The target was a radical SAM protein from Bacillales.

Target sequence: MEKVYFIPDDRLGIQIPMLEREWEEFSESERSFILEQWENIRGSIPTRIQAFERCIVQKQNELYDESDFERSCDLNWEIAALASCINDLQLWYRLNQEVDDRPHT

Starting nanobody, with both chains numbered sequentially: QVQLVESGGALVQPGGSLRLSCAASGFTGNDYGVRWYRQAPGKEREWVAAIDVKRNYITYEDSVKGRFTISRDDARNTVYLQMNSLKPEDTAVYYCAATNLLSQLAPAGGKSYSHWGQGTQVTVSS

All structures and outcomes here are computed predictions, and none was confirmed by experiment.

## Round 1: CDR1

G33V added a side chain at a binder position that had no steady contact with the target. When it was introduced into the starting design, predicted binding improved greatly, and the variant became the running best. Val33 lay against target Met18, probably covering hydrophobic surface that glycine had left bare. Nearby, binder Arg35 gained contact with target Arg21 and Glu22.

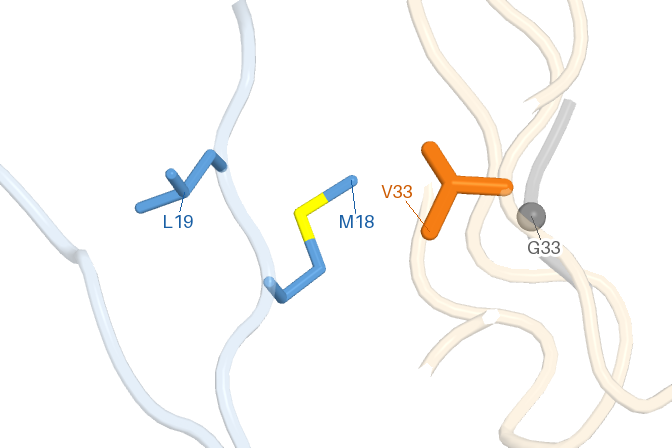
G33V beside target Met18 and Leu19, with the old side chain gray, the new one orange and target residues blue. The close-ups each come from a single predicted structure, whose polar contacts are dashed; the description keeps to bonds found in a majority of the models.

## Round 2: CDR3

L101A+G109L shortened a leucine resting on target Trp92 and enlarged a glycine with no regular partner. Versus the running best, the pair was predicted to bind better, and it was kept. Ala101 still touched Trp92, Leu109 reached target Glu98, and binder Pro107 and Ala108 settled against target Trp23. The loop may have seated better, though neither substitution can be credited alone.

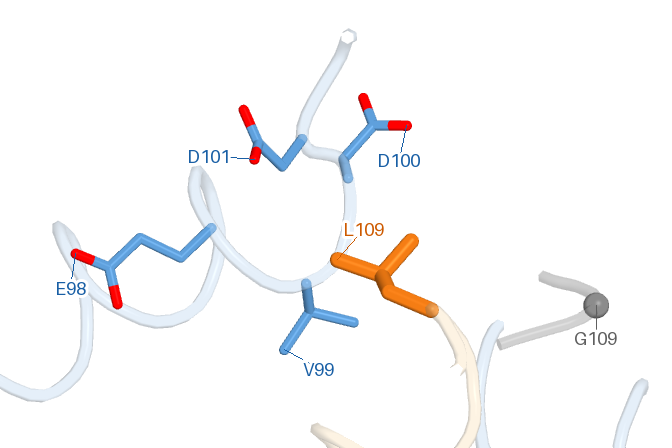
G109L near target Glu98 and Val99, with the old binder laid onto the new pose.

## Round 3: All three CDRs

V33A+R55K+L102F altered the valine on target Met18, the CDR2 arginine paired with target Asp9, and the CDR3 leucine on target Leu91, Trp92 and Leu95. The set was predicted to make a far looser binder and was dropped. Lys55 kept the salt bridge and Phe102 stayed on Leu91 and Trp92, but Ala33 lost Met18. Uncovering that methionine plausibly contributed, in keeping with round 1.

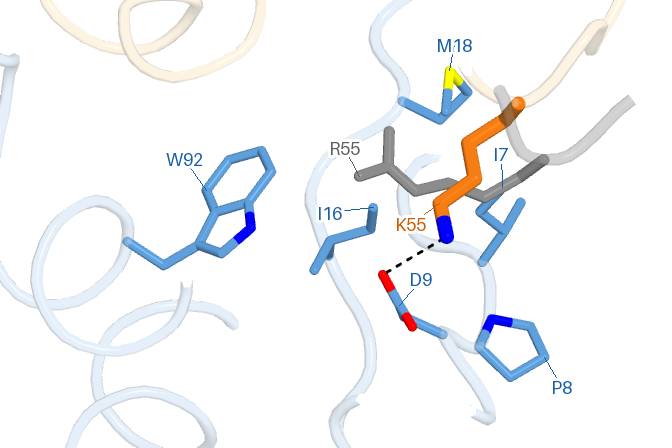
R55K among target Ile7, Asp9, Ile16 and Met18.

## Round 4: CDR2 and CDR3

In K54W+Q104L+A108L, the outgoing lysine sat near the like charge of target Arg11, the glutamine hydrogen-bonded to the target backbone at Pro17 and Leu19, and the alanine touched target Trp23 and Leu35. With these substitutions, predicted binding declined sharply. The variant could not be placed reliably, so its contacts were unknown. Leucine cannot make glutamine's side-chain hydrogen bonds, but the added bulk elsewhere could also have been responsible.

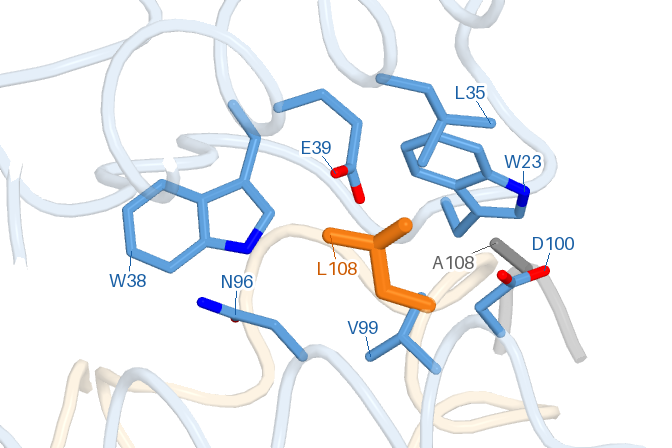
A108L near target Trp23 and Leu35, with the variant laid onto the earlier design's pose.

## Round 5: CDR2 and CDR3

V53Y+L102R replaced a valine without a steady partner and the leucine on target Leu91, Trp92 and Leu95. The variant was predicted to bind about as well as the running best, which stayed in place. Tyr53 found no partner, while Arg102 lay on Leu91 and Trp92, its aliphatic stem perhaps standing in for leucine.

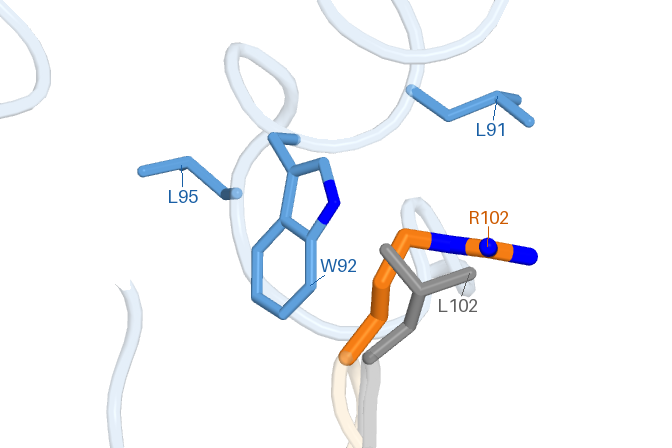
L102R beside target Leu91, Trp92 and Leu95.

## Round 6: The base of CDR3

A97R+S114I changed two neighbors of target Glu22, an alanine that grazed it and a serine that hydrogen-bonded to it. The pair likely made a looser binder, by the prediction, and was set aside. Arg97 formed a salt bridge with Glu22, whereas Ile114 merely leaned on it, and binder Tyr37 lost its hydrogen bond to target Glu25. The new charge pair apparently did not make up for disturbing this polar network.

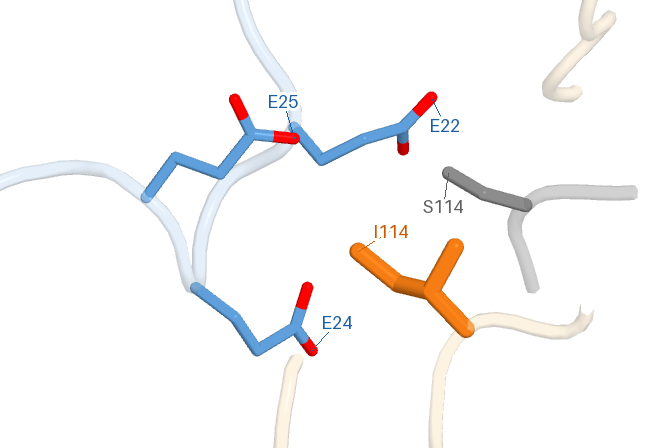
S114I near target Glu22, Glu24 and Glu25, with the old binder laid onto the new pose.

## Round 7: CDR1

R35Y replaced an arginine that hydrogen-bonded to the target backbone at Leu19 and Glu20 and formed a salt bridge with target Glu22. When it was introduced into the running best, predicted binding fell steeply. Tyr35 kept the Leu19 bond and still lay along target Glu20 and Arg21, but the salt bridge and the Glu20 bond were gone. Binder Ser114 also let go of Glu22. This acidic loop seemed to need arginine's charge and multiple donors, which an aromatic ring could not supply.

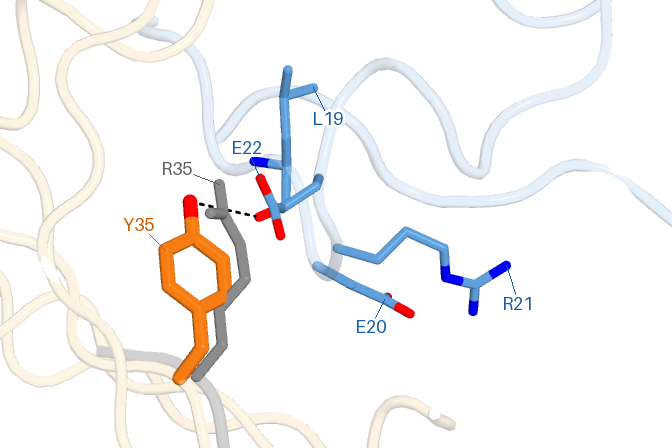
R35Y against the target stretch from Leu19 to Glu22.

## Round 8: CDR3

T99V+S103Q+S114T changed two binder residues with no steady contacts, along with the serine bonded to target Glu22. Versus the running best, the trio was predicted to bind better and was carried forward. Thr114 kept the hydrogen bond and added packing against Glu22, binder Val99 remained unengaged, and Gln103 just brushed target Glu98. Threonine's extra methyl beside a retained hydroxyl is an attractive explanation, but it was not tested alone.

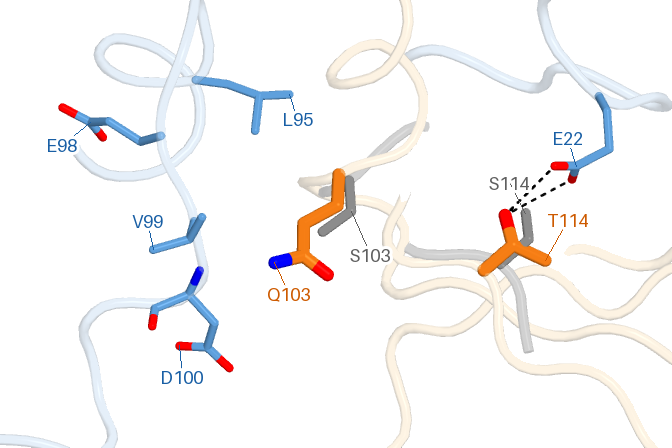
S114T and S103Q with target Glu22, Leu95 and Glu98.

## Round 9: CDR3

A101V+S112N enlarged the alanine on target Trp92 and a serine at the edge of target Glu22. The resulting binder was expected to be neither tighter nor looser and was not adopted. Val101 stayed on Trp92, and Asn112 gained a hydrogen bond to Glu22, perhaps worth little on a carboxylate that already had several partners.

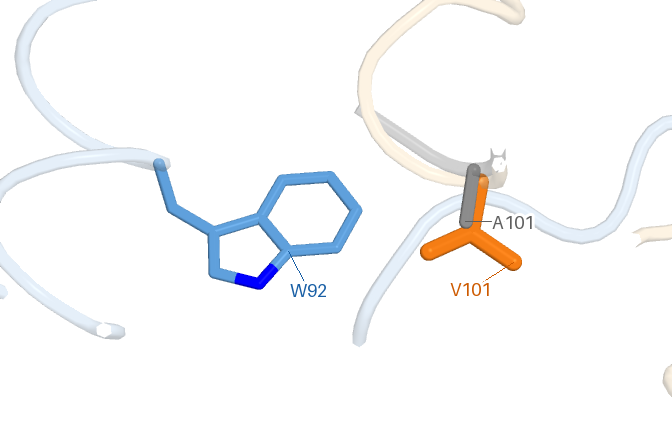
A101V beside target Trp92.

## Round 10: CDR3

Q103D+S112N replaced residues lightly touching target Glu98 and Glu22, respectively. With both introduced, modelled binding held steady, and the running best was unchanged. Asp103 made no lasting contact, and Asn112 again bonded to Glu22 without evident benefit.

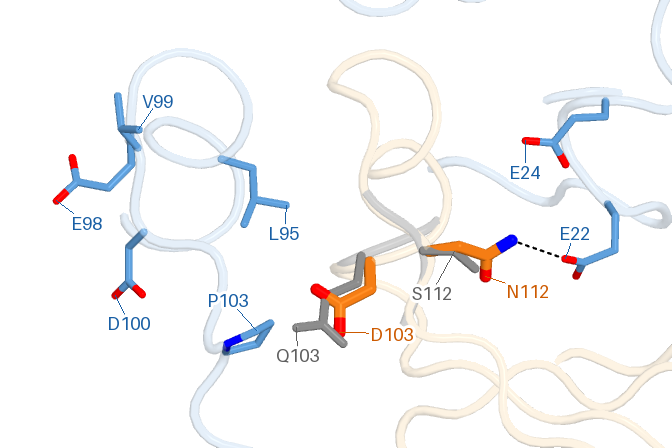
Q103D and S112N with target Glu22, Glu24 and Glu98.

## Round 11: CDR3

Q103E put a charge on the side chain that skimmed target Glu98. It was predicted to bind about as well as the running best and was not kept. Glu103 had no steady partner, suggesting that the glutamine's glancing contact mattered little.

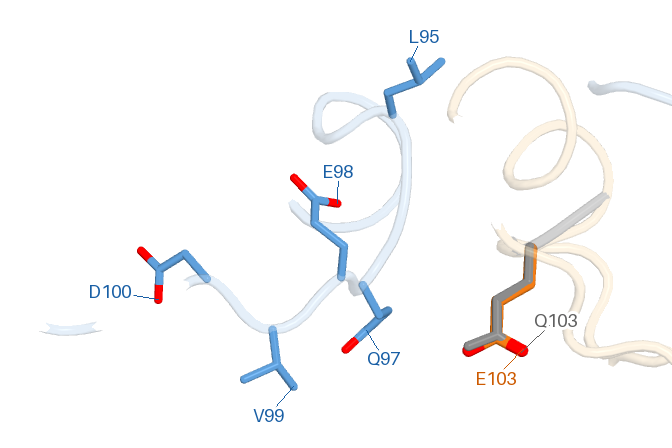
Q103E near target Gln97, Glu98 and Val99.

## Round 12: CDR1 and CDR3

R35D+Q104S+T114L changed three partners of one target segment: the arginine and threonine holding Glu22, and the glutamine bonded to the backbone of Pro17 and Leu19. The prediction was for a far looser binder, with no trustworthy placement on the target. Aspartate would probably be repelled by the target's glutamates, serine might fall short of the backbone, and leucine has no hydroxyl. Their separate costs could not be resolved.

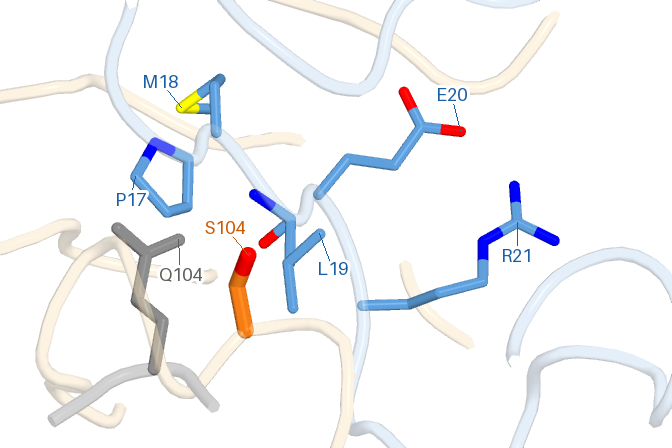
Q104S near target Pro17 and Leu19, with the variant laid onto the earlier design's pose.

## Round 13: CDR2 and CDR3

R55I+L102M+Q103S replaced the arginine paired with target Asp9, the leucine on target Leu91 and Trp92, and the glutamine near target Glu98. When they entered the running best, predicted binding declined. Ile55 retained arginine's packing on target Ile7, Asp9 and Ile16 but could not form the salt bridge. Met102 kept leucine's partners and Ser103 stayed peripheral, so the lost charge pair was a plausible cause, even though binder Lys54 gained one with target Asp88.

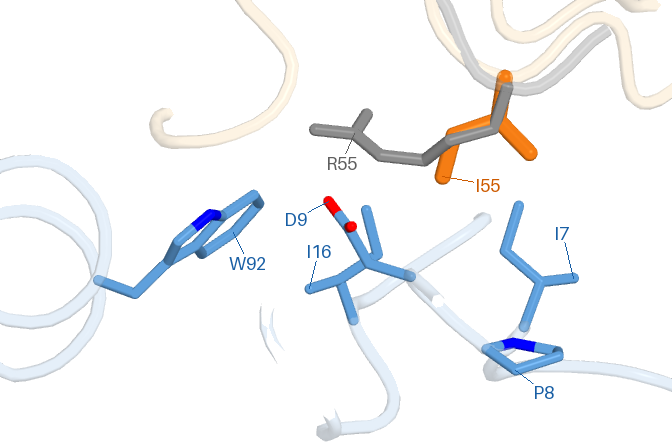
R55I among target Ile7, Asp9 and Ile16.

## Round 14: CDR3

Y113F removed the hydroxyl from a tyrosine with no steady target contact. The variant was computed to bind about equally well, and the running best stood. Phe113 was likewise unengaged, so the hydroxyl appeared dispensable.

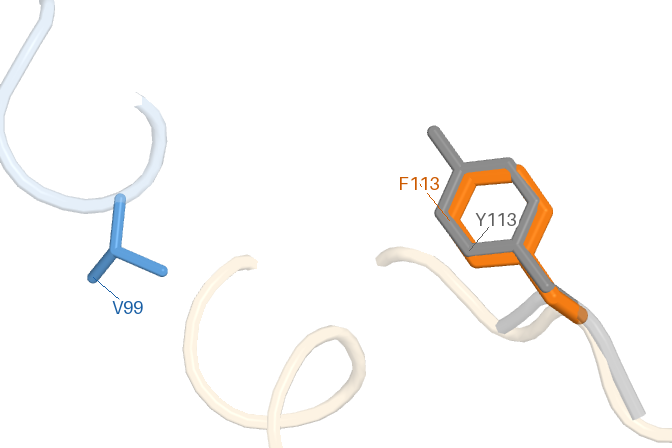
Y113F with target Val99.

## Round 15: CDR2 and CDR3

A50S+L109F+T114Y changed the alanine against target Glu20, a leucine by then only grazing target Gln97, and the threonine bonded to target Glu22. Together they made a much looser binder in the prediction. Phe109 reached target Leu95 and Asn96, but Ser50 left Glu20, Tyr114 lacked the Glu22 hydrogen bond, and binder Tyr37 lost target Glu25. A bulky ring at 114 may have pushed this acidic patch away from the framework.

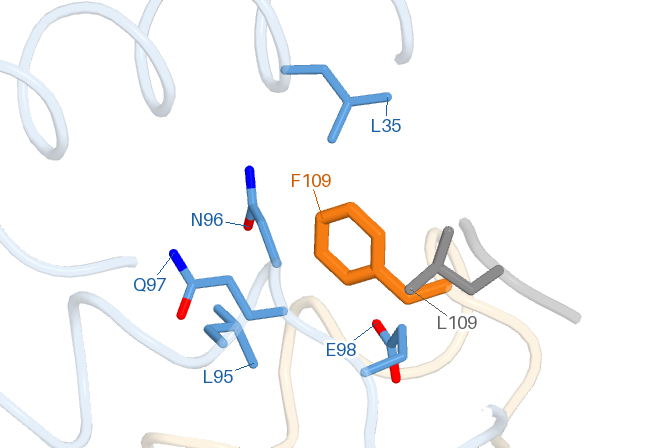
L109F near target Leu95, Asn96 and Gln97.

## Round 16: CDR1 and CDR3

R35G+S112D removed the arginine spanning target Leu19 to Glu22 and made the serine beside Glu22 acidic. With the pair introduced, predicted binding dropped heavily. Neither new residue held a contact, the binder shifted, and its Tyr37 lost hydrogen bonds to target Glu22 and Glu25. Given round 7, losing arginine could suffice, although Asp112 may have added repulsion.

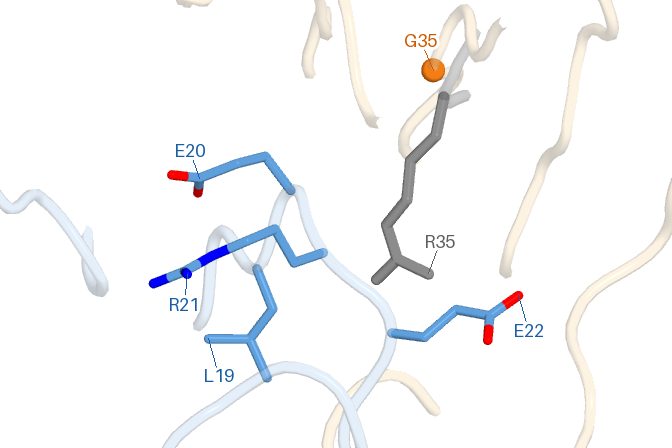
R35G beside target Leu19, Glu20, Arg21 and Glu22.

## Round 17: CDR2 and CDR3

Y57D+N100D+S112G replaced the tyrosine lying on target Ile7 and Met18, an unengaged asparagine, and the serine bordering target Glu22. Versus the running best, the variant was predicted to bind worse. Asp57 kept Ile7 but lost Met18, and binder Thr59 lost its hydrogen bond to target Glu20. The other two new residues had no steady partners. A small carboxylate probably suited that hydrophobic patch less well than a ring.

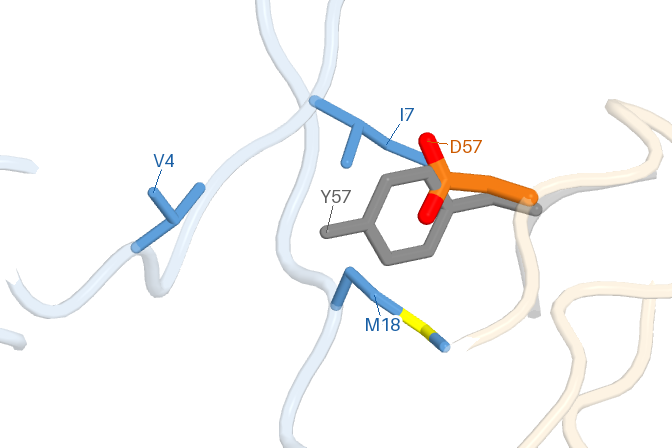
Y57D with target Val4, Ile7 and Met18.

## Round 18: CDR3

L105P+T114V changed the leucine nestled among target Pro17, Leu19, Trp23 and Trp38, and the threonine bonded to target Glu22. The pair was expected to give a far looser binder. Pro105 picked up target Asn96 but lost Leu19 and Trp23, while Val114 touched Glu22 without a hydrogen bond. Poorer hydrophobic filling, proline's backbone constraint and the missing hydroxyl could each have contributed.

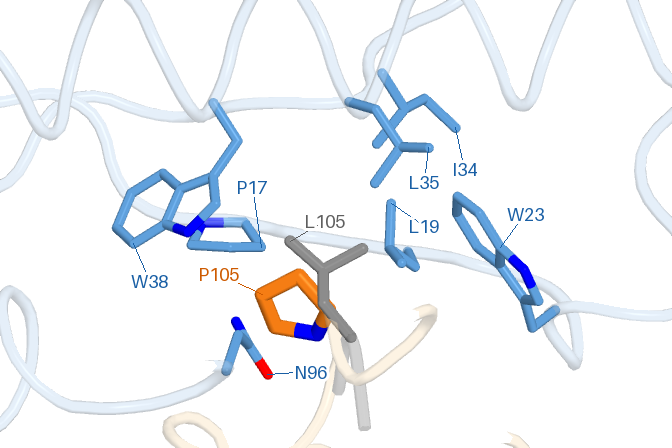
L105P among target Pro17, Leu19, Trp23, Trp38 and Asn96.

## Round 19: CDR1

V33L lengthened the side chain on target Met18. When it was introduced into the running best, predicted binding held steady, and valine was retained. Leu33 also rested on Met18, suggesting that valine already reached far enough.

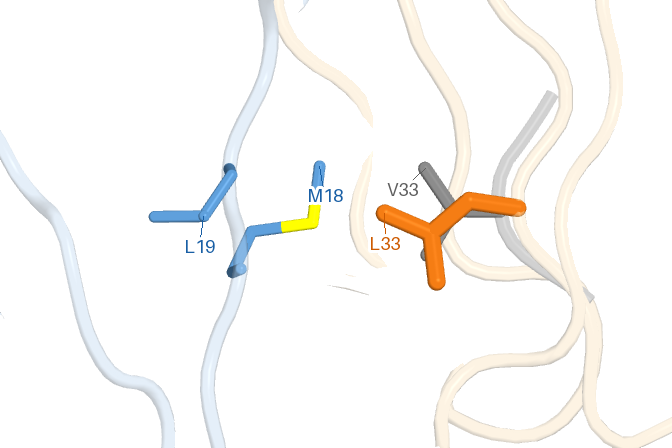
V33L beside target Met18 and Leu19.

## The design and the target's preferences

The overall best came from round 8 and carried G33V+T99V+L101A+S103Q+G109L+S114T. It was predicted to bind far better than the starting nanobody, with a confidently modelled interface.

Final sequence: QVQLVESGGALVQPGGSLRLSCAASGFTGNDYVVRWYRQAPGKEREWVAAIDVKRNYITYEDSVKGRFTISRDDARNTVYLQMNSLKPEDTAVYYCAAVNALQQLAPALGKSYTHWGQGTQVTVSS

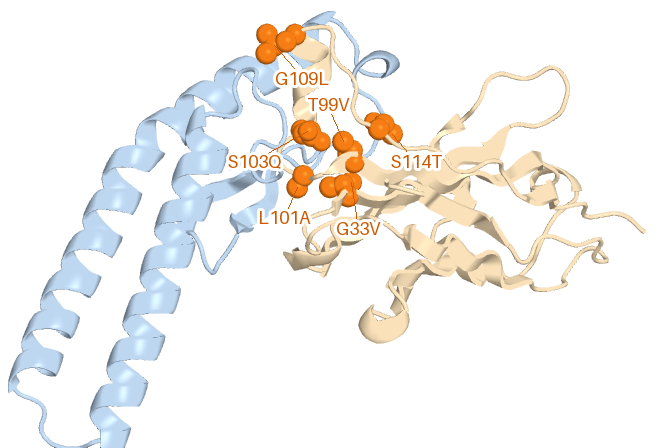
The whole final complex, with the target pale blue, the binder pale orange and side chains that differ from the start as orange spheres.

The predictions favor a binder that grips the target from Pro17 to Glu25 with positive charge and hydrogen-bond donors. Binder Arg35 has the clearest support, bridging the target's Leu19 backbone and Glu22. Around it, the favored arrangement has a small hydroxyl residue at 114 for Glu22, Gln104 for the target backbone, and framework Tyr37 and Trp47 along the acidic stretch.

They also favor covering the target's hydrophobic patches. Target Met18 wants valine or leucine at binder position 33, the only site where a single substitution gave a gain. Evidence from combined substitutions supports keeping binder Leu105 against target Trp23 and Trp38, Tyr57 over target Ile7 and Met18, and Arg55 beside target Asp9. Binder positions 53, 101, 102, 103, 112 and 113 each tolerated some change.

The predictions argue against replacing Arg35 and, less directly, against acids facing the target's glutamates, nonpolar or bulky residues at 114, and proline at 105. An added salt bridge or hydrogen bond did not by itself signal better predicted binding, and the designs that fared best added packing while preserving the polar network around target Glu22.